Substitutions in a nanobody against a bacterial transporter

The target was a bacterial transporter, possibly a single domain of it: MTTDEKQVNNPLHGKTLEFILKQLVWHYGWEELGTHVKIACFTNDPSLKSSLKFLRKTDWARKKVEKLYLDTFD

The starting nanobody (VHH), numbered sequentially along its chain, was: EVQLVESGGGLVQPGGSLTLSCAASGFTFSLSTMAWYRQAPGKKRELVAGVNYRGSTFYMDSVKGRFTISRDNAKNSVYLQMNSLRAEDTAVYYCAAAPLGSVKFDYWGQGTLVTVSS

The predicted pose of the binder on its target:
């Protein structure tokens, strides 16, 4: 009955943050993405590079982005 | 009533090609993101390719350069041209639709089986 909690607790296994963000930007666009996850790098001169830099260092924002990905695509 | 009906699946040799088609009805197709997902035995369902309502495409890395998604809004249809097929591409392929404003893919077809084998 018991499964490996590491596998069960990581639904994003095998997906890089870059892949996740690229897919979200493709689906929503920067403007709509910024309405779902309210961070300045999605609305103020957005780019993949600047957004990845911010998300890699900002745990709460990264977790919101990851949740939106799962809600949208999983 | 919403319907997504896939066709074009079958048995093909490695290196071969197939074209999948999906005919849609019951929703505003031209304002929806259309996607192909696949599910191999024992694996999670995964997005293979998508095309949003503006015509922009997205591909998973393993199929980029081999698969081409396209849509025809006049025929309410989306297609997946699959070239250079590999054994790893064996899966049930599903057509899916996310209407504009939806957070997720709400509409799904029944699936069409693609088997890549000698």
């Amino acid at each position: 009955m018991t499964t490996d909690e590491k596998q069960v607790n990581n639904p994003l296994h095998g997906k890089t943050l870059e892949f996740i963000l690229k897919q979200l930007v493709w689906h929503y666009g920067w403007e709509e993405l910024g309405t779902h996850v309210k961070i300045a790098c999605f609305t103020n001169d957005p780019s993949l590079k600047s957004s990845l830099k911010f998300l890699r260092k900002t745990d709460w924002a990264r977790k919101k982005v990851e949740k939106l990905y799962l809600d949208t695509f999983d | 009533e919403v319907q997504l009906v896939e066709s074009g699946g079958g048995l093909v040799q490695p290196g071969g090609s197939l074209t999948l088609s999906c005919a849609a009805s019951g929703f505003t197709f031209s304002l929806s993101t259309m996607a192909w997902y696949r599910q191999a035995p024992g694996k999670k369902r995964e997005l293979v390719a998508g095309v949003n309502y503006r015509g922009s495409t997205f591909y998973m890395d393993s199929v980029k350069g081999r698969f081409t998604i396209s849509r025809d809004n006049a025929k309410n249809s989306v297609y997946l041209q699959m070239n250079s097929l590999r054994a790893e591409d064996t899966a049930v392929y599903y057509c899916a639709a996310a209407p504009l404003g939806s957070v997720k893919f709400d509409y799904w077809g029944q699936g069409t089986l693609v088997t890549v084998s000698s």

All structures and effects here came from comparing computer predictions, and none was measured.

Round 1. The substitution was T33Y in the binder's CDR1, where threonine had rested against target W26 and H27. T33Y was a large predicted loss for binding relative to the starting design, which remained the reference. The variant could not be placed on the target with confidence, so it had no reliable contacts to inspect. Tyrosine is much larger than threonine, and it probably did not fit in a spot already close to the target's rings.

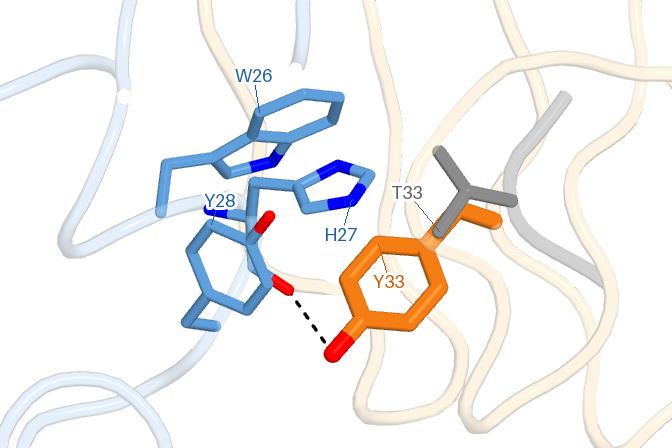
Binder substitution T33Y, with the old side chain in gray, the new one in orange and target W26, H27 and Y28 in blue. In every panel, a dashed line is a polar contact in that particular model; some don't hold up in repeat predictions, and the text doesn't count them.

Round 2. The binder received F58K in CDR2 and S102A in CDR3. F58 had packed against target F19, K22, Q23 and W26, while S102 had only grazed target H27. Together, these substitutions weakened predicted binding and were dropped. No dependable binding pose emerged. Lysine would replace an aromatic face with a flexible chain and bring a positive charge near target K22. That made it the likelier cause, although its effect was not separated from that of S102A.

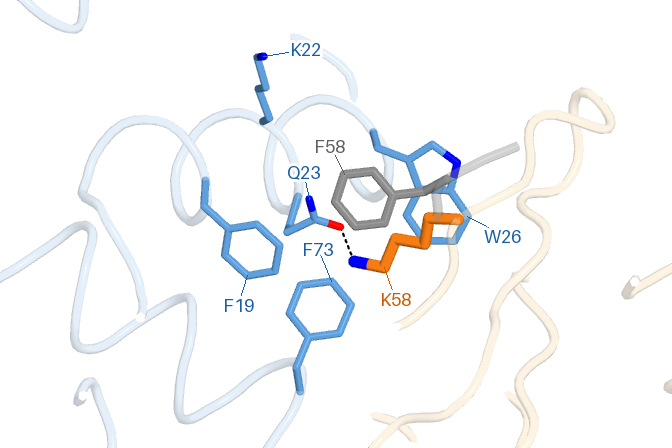
Binder substitution F58K with target F19, K22, Q23, W26 and F73.

Round 3. N52I and F58V both changed the binder's CDR2. N52 had hydrogen-bonded to the backbone of target W26, and F58 had covered the neighbouring helix face. With this pair in the binder, engagement with the target was expected to be severely impaired, and the reference stayed. The modelled complex was too uncertain to read. Isoleucine's side chain cannot make asparagine's hydrogen bond, and valine covers much less surface than phenylalanine, so either or both could have been responsible.

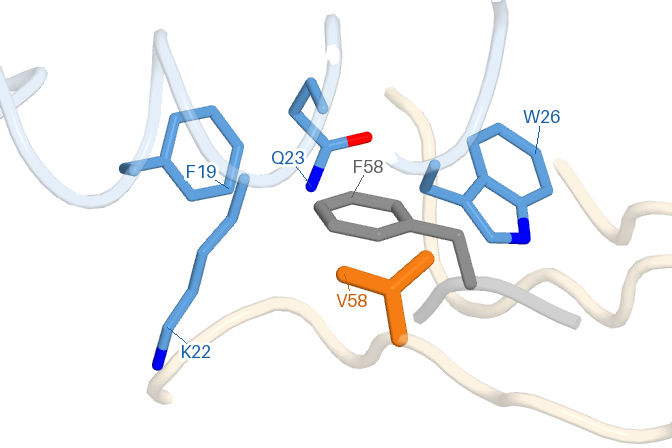
Binder substitution F58V beside target F19, K22, Q23 and W26.

Round 4. K104Q replaced a lysine in the binder's CDR3 that had leaned on target T72. Compared with the reference, it was predicted to leave affinity about the same, and it was not kept. The glutamine made only light contact with target D71 and T72. This suggested that neither the lysine's charge nor its packing contributed much in this design.

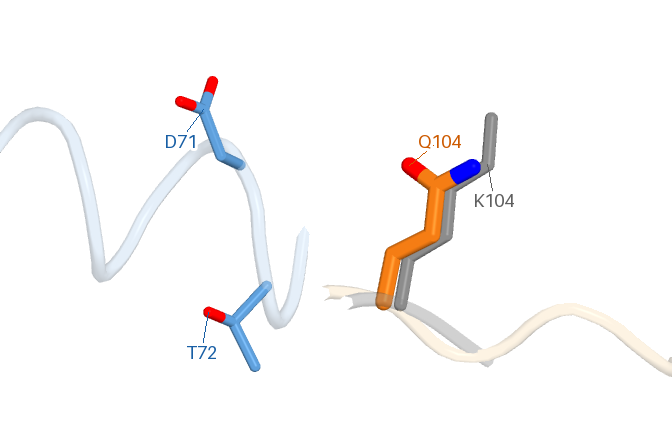
Binder substitution K104Q near target D71 and T72.

Round 5. The binder took G50Y in CDR2 and F105I in CDR3. G50 had just brushed target W26, and F105 had packed against target F73. The pair was a large loss for computed binding and was discarded. The prediction settled on no convincing arrangement of the two proteins. A tyrosine where there had been no side chain may have crowded target W26, while isoleucine would have given up the contact between aromatic rings at target F73.

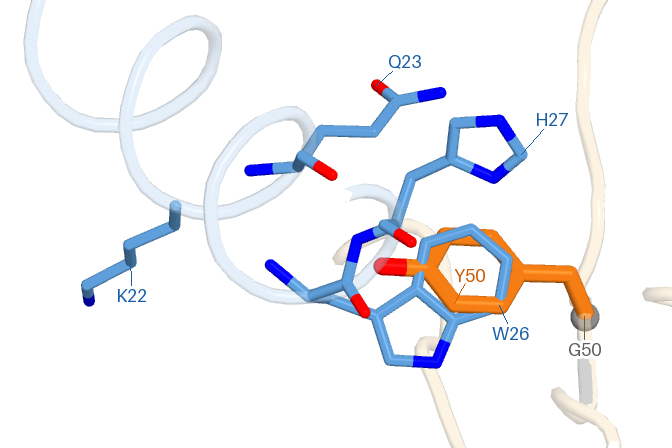
Binder substitution G50Y, with the variant laid onto the earlier design's pose, beside target K22, Q23, W26 and H27.

Round 6. V51N in the binder's CDR2 came with F105V in CDR3. V51 had made marginal contact with target W26, and F105 had sat against target F73. These substitutions greatly weakened modelled binding, so neither was retained. The binder's position on the target was left uncertain. Valine may have been too short to reach target F73, and a polar asparagine at binder position 51 may have disturbed the packing that supports CDR2.

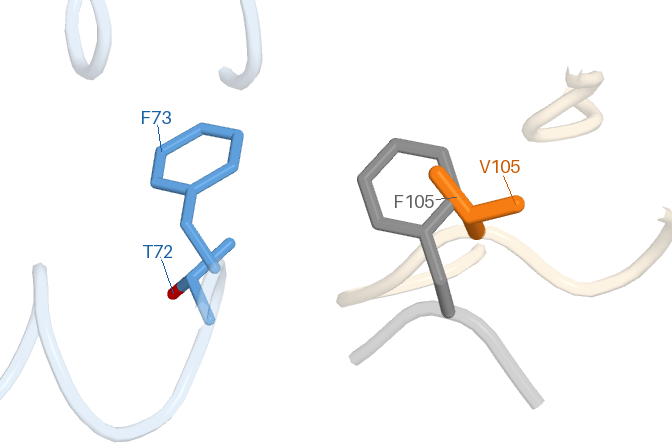
Binder substitution F105V with target T72 and F73.

Round 7. V103N changed a residue in the binder's CDR3 that had packed against target D71 and hydrogen-bonded through its backbone to target T72. With asparagine there, engagement was expected to be roughly preserved, and the reference was unchanged. N103 gave up those contacts for glancing ones with target H27, Y28, H36 and T72. The loop apparently could sit in more than one way, and valine's contacts did not seem essential.

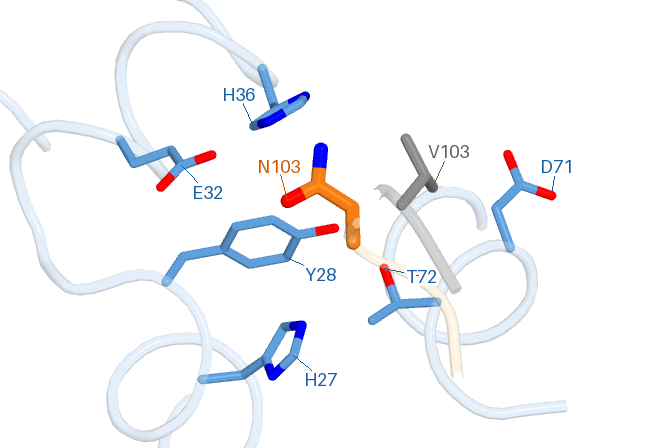
Binder substitution V103N among target H27, Y28, E32, H36, D71 and T72.

Round 8. A98S added a hydroxyl to an alanine in the binder's CDR3 that had scarcely reached target H27. Compared with the reference, it was predicted to give much the same affinity and was not adopted in this round. The serine's contact with H27 was just as faint, and binder K104 no longer packed against target T72. The hydroxyl seemed to have found no firm partner in this setting.

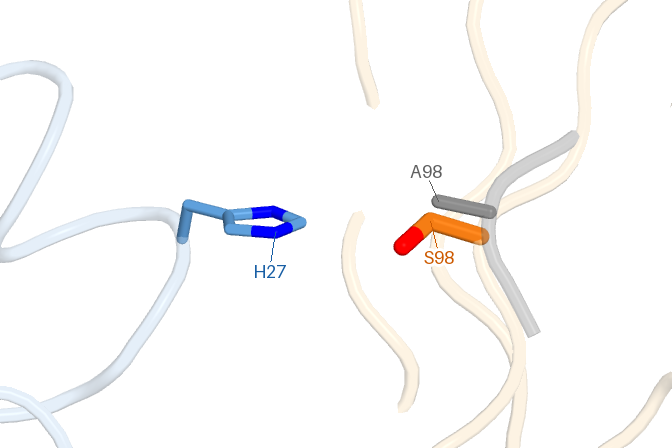
Binder substitution A98S next to target H27.

Round 9. L100G and F105W were made together in the binder's CDR3. L100 had had no consistent contact with the target, whereas F105 had lain against target F73. The combination was a predicted loss for binding and was set aside. It yielded no trustworthy pose. Tryptophan, though aromatic, may have been too bulky for the site, or glycine may have made the loop too flexible.

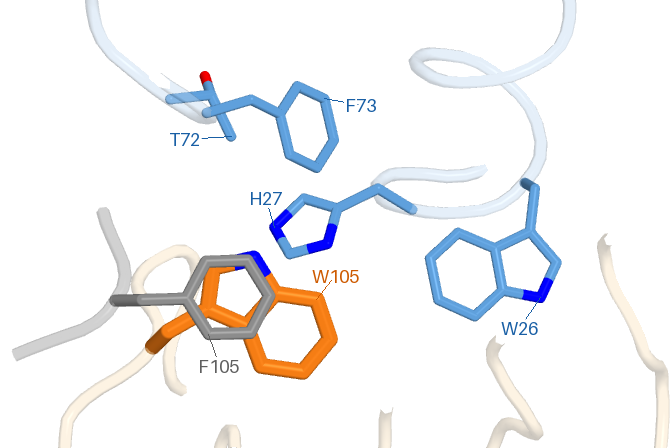
Binder substitution F105W with target W26, H27, T72 and F73.

Round 10. The binder received S56G in CDR2 and S102T in CDR3. The backbone of S56 had hydrogen-bonded to target W26, and S102 had lightly touched target H27. The pair strengthened predicted binding, and this design became the reference. G56 kept the backbone bond, while T102 grazed target Y28. Such small contact changes did not explain the gain. Glycine may have eased the CDR2 turn, or threonine may have steadied CDR3, but neither was tested alone.

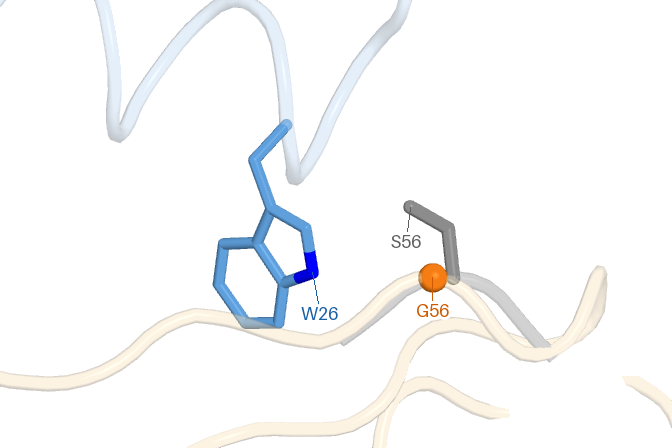
Binder substitution S56G beside target W26.

Round 11. A98S was combined with K104R in the binder's CDR3. A98 had been in faint contact with target H27, and K104 had packed against target T72. With both in the binder, engagement was expected to be enhanced, and both entered the reference. S98 still only brushed H27, and R104 lay loosely against target D71, T72 and D74. Arginine's broad, positively charged tip may have suited those acidic residues. A98S had been neutral in round 8, but in a different background, so the gain could not be assigned to arginine alone.

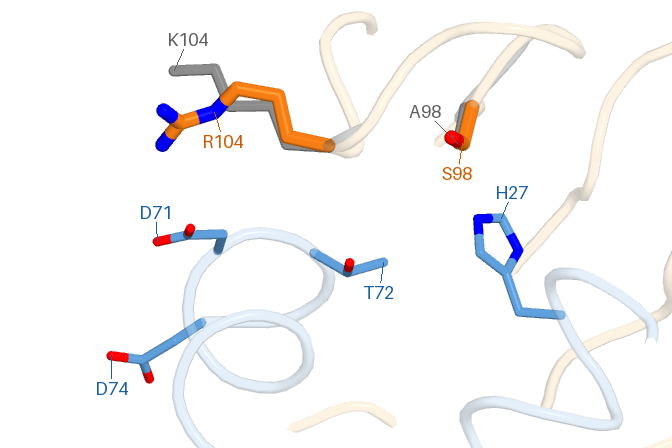
Binder substitutions K104R and A98S with target H27, D71, T72 and D74.

Round 12. The substitution was V103Y in the binder's CDR3. In the reference, V103 had packed against target D71 and made hydrogen bonds from its backbone to target Y28 and T72. Compared with that design, V103Y was predicted to enhance affinity, and it was carried forward. Y103 packed against target H27, Y28 and E32, and its backbone bonded to H27. Binder F105 also gained packing against H27, while binder T33 lost a hydrogen bond to it. The large ring probably lay against a surface that asparagine had only skimmed in round 7.

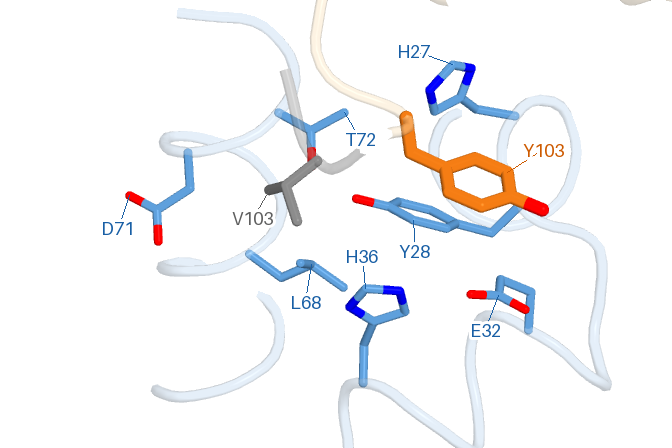
Binder substitution V103Y among target H27, Y28, E32, H36, L68, D71 and T72.

Round 13. S98L and Y103A both altered the binder's CDR3. By this point S98 had formed a hydrogen bond to target H27, and Y103 had settled against target H27, Y28 and E32. The pair was a large loss for modelled binding and was rejected. No reliable complex was obtained. Leucine would remove the serine's hydroxyl and add bulk beside H27, while alanine would remove the ring's packing, so both were plausible contributors.

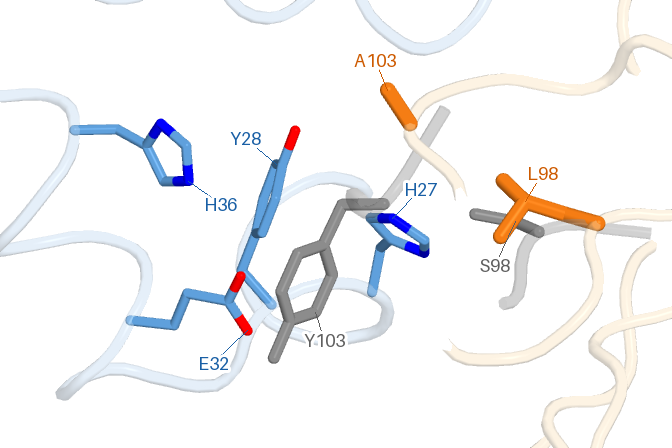
Binder substitutions Y103A and S98L with target H27, Y28, E32 and H36.

Round 14. The binder took N52W in CDR2 and Y103D in CDR3. N52 had packed against target W26 and bonded to its backbone, and Y103 had covered target H27, Y28 and E32. These substitutions sharply weakened computed binding, and the reference stood. The variant's placement was too doubtful to assign contacts. Tryptophan probably could not reproduce asparagine's compact fit, and aspartate would have put a negative charge near target E32 in place of an aromatic ring.

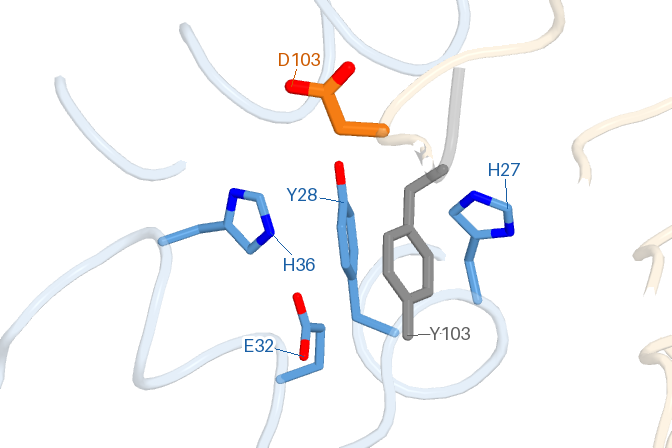
Binder substitution Y103D, with the variant laid onto the earlier design's pose, near target H27, Y28, E32 and H36.

Round 15. T57R and F58Y changed adjacent residues in the binder's CDR2. T57 had only skimmed target W26, while F58 had nestled against target F19, K22, Q23 and W26. With these in the binder, engagement was expected to be heavily impaired, so neither was kept. The prediction offered no credible pose. Tyrosine's extra hydroxyl may have been hard to accommodate in a snug site, or arginine may have been unfavourable near target K22. The paired change could not show whether F58Y alone would be tolerated.

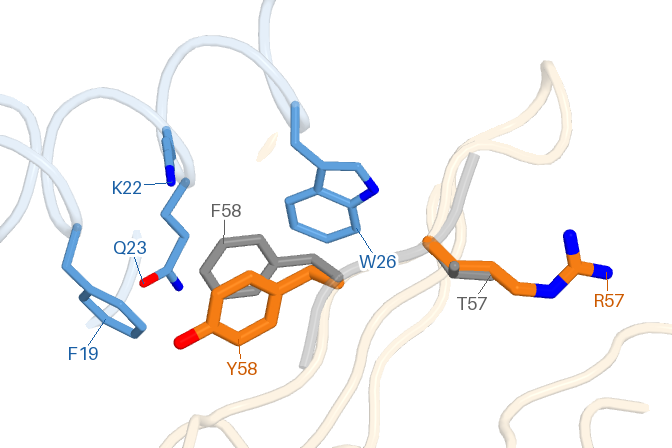
Binder substitutions F58Y and T57R, with the variant laid onto the earlier design's pose, beside target F19, K22, Q23 and W26.

Round 16. F58L in the binder's CDR2 was paired with Y103V in CDR3. F58 had contacted target F19, K22, Q23 and W26, and Y103 had contacted target H27, Y28 and E32. Compared with the reference, the pair was predicted to reduce affinity and was not adopted. L58 held on to Q23 and W26 but no longer packed against F19 or K22. V103 returned to target D71, with its backbone bonded to target Y28 and T72. Binder T33 regained its hydrogen bond to H27, and binder L47 lost its packing against target F73. Undoing round 12 probably explained at least part of the loss, and leucine's smaller footprint may have added to it.

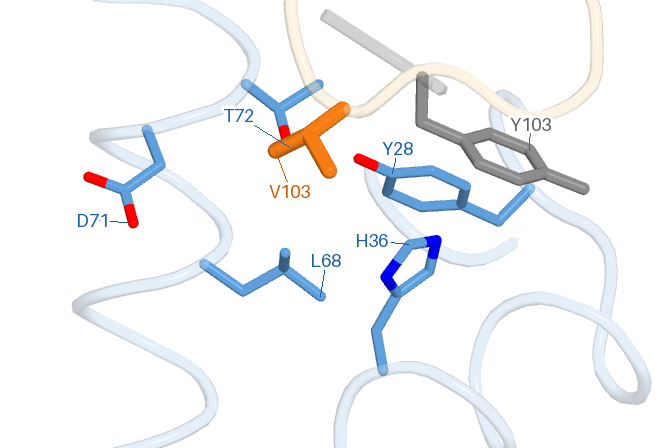
Binder substitution Y103V, with the old binder laid onto the new pose, among target Y28, H36, L68, D71 and T72.

The best design overall came from round 12 and carried S56G, A98S, S102T, V103Y and K104R: EVQLVESGGGLVQPGGSLTLSCAASGFTFSLSTMAWYRQAPGKKRELVAGVNYRGGTFYMDSVKGRFTISRDNAKNSVYLQMNSLRAEDTAVYYCAASPLGTYRFDYWGQGTLVTVSS

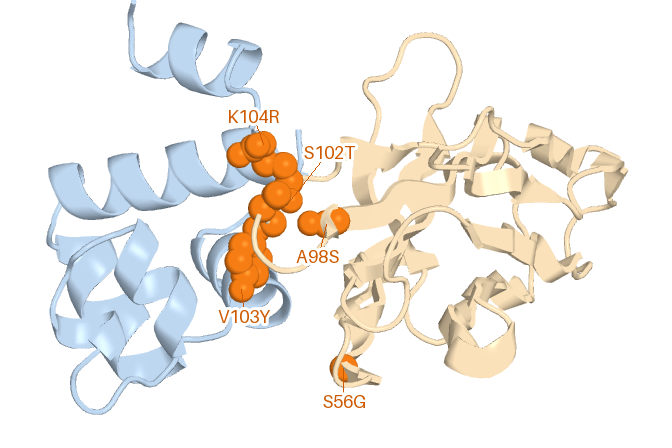
The whole final complex, with the target in pale blue, the binder in pale orange and the side chains that differ from the start as orange spheres.

This design was predicted to bind far better than the starting nanobody, with moderate confidence in the modelled interface. That interface centred on target W26 and H27, with another patch around target F73. The binder's framework took part too: Y37 hydrogen-bonded to the backbone of target F73, and L47 packed against the same residue. Binder K44 bonded to the backbone of target P11, although it sat near the like charge of target K15. None of these framework positions was varied.

The predictions favored aromatic side chains at the binder's main packing sites: F58 against target F19, K22, Q23 and W26, Y103 against target H27, Y28 and E32, and F105 against target H27 and F73. Y103 had the cleanest support, since its gain came from a single substitution. Close to target W26 and H27, they favored compact binder residues, with T33 for packing, N52 and S98 for side-chain hydrogen bonds, and G56 for a backbone bond. Binder positions 102 and 104 made lighter contact, and threonine and arginine there each arrived as part of a favorable pair.

The predictions argued against tyrosine at binder position 33. Less directly, because the substitutions came in pairs, they argued against bulky or hydrophobic replacements at 50, 52 and 98, and against alanine or aspartate at 103. Every variant that replaced binder F58 or F105 also fared worse, even with another aromatic residue, so the predictions favored keeping both phenylalanines.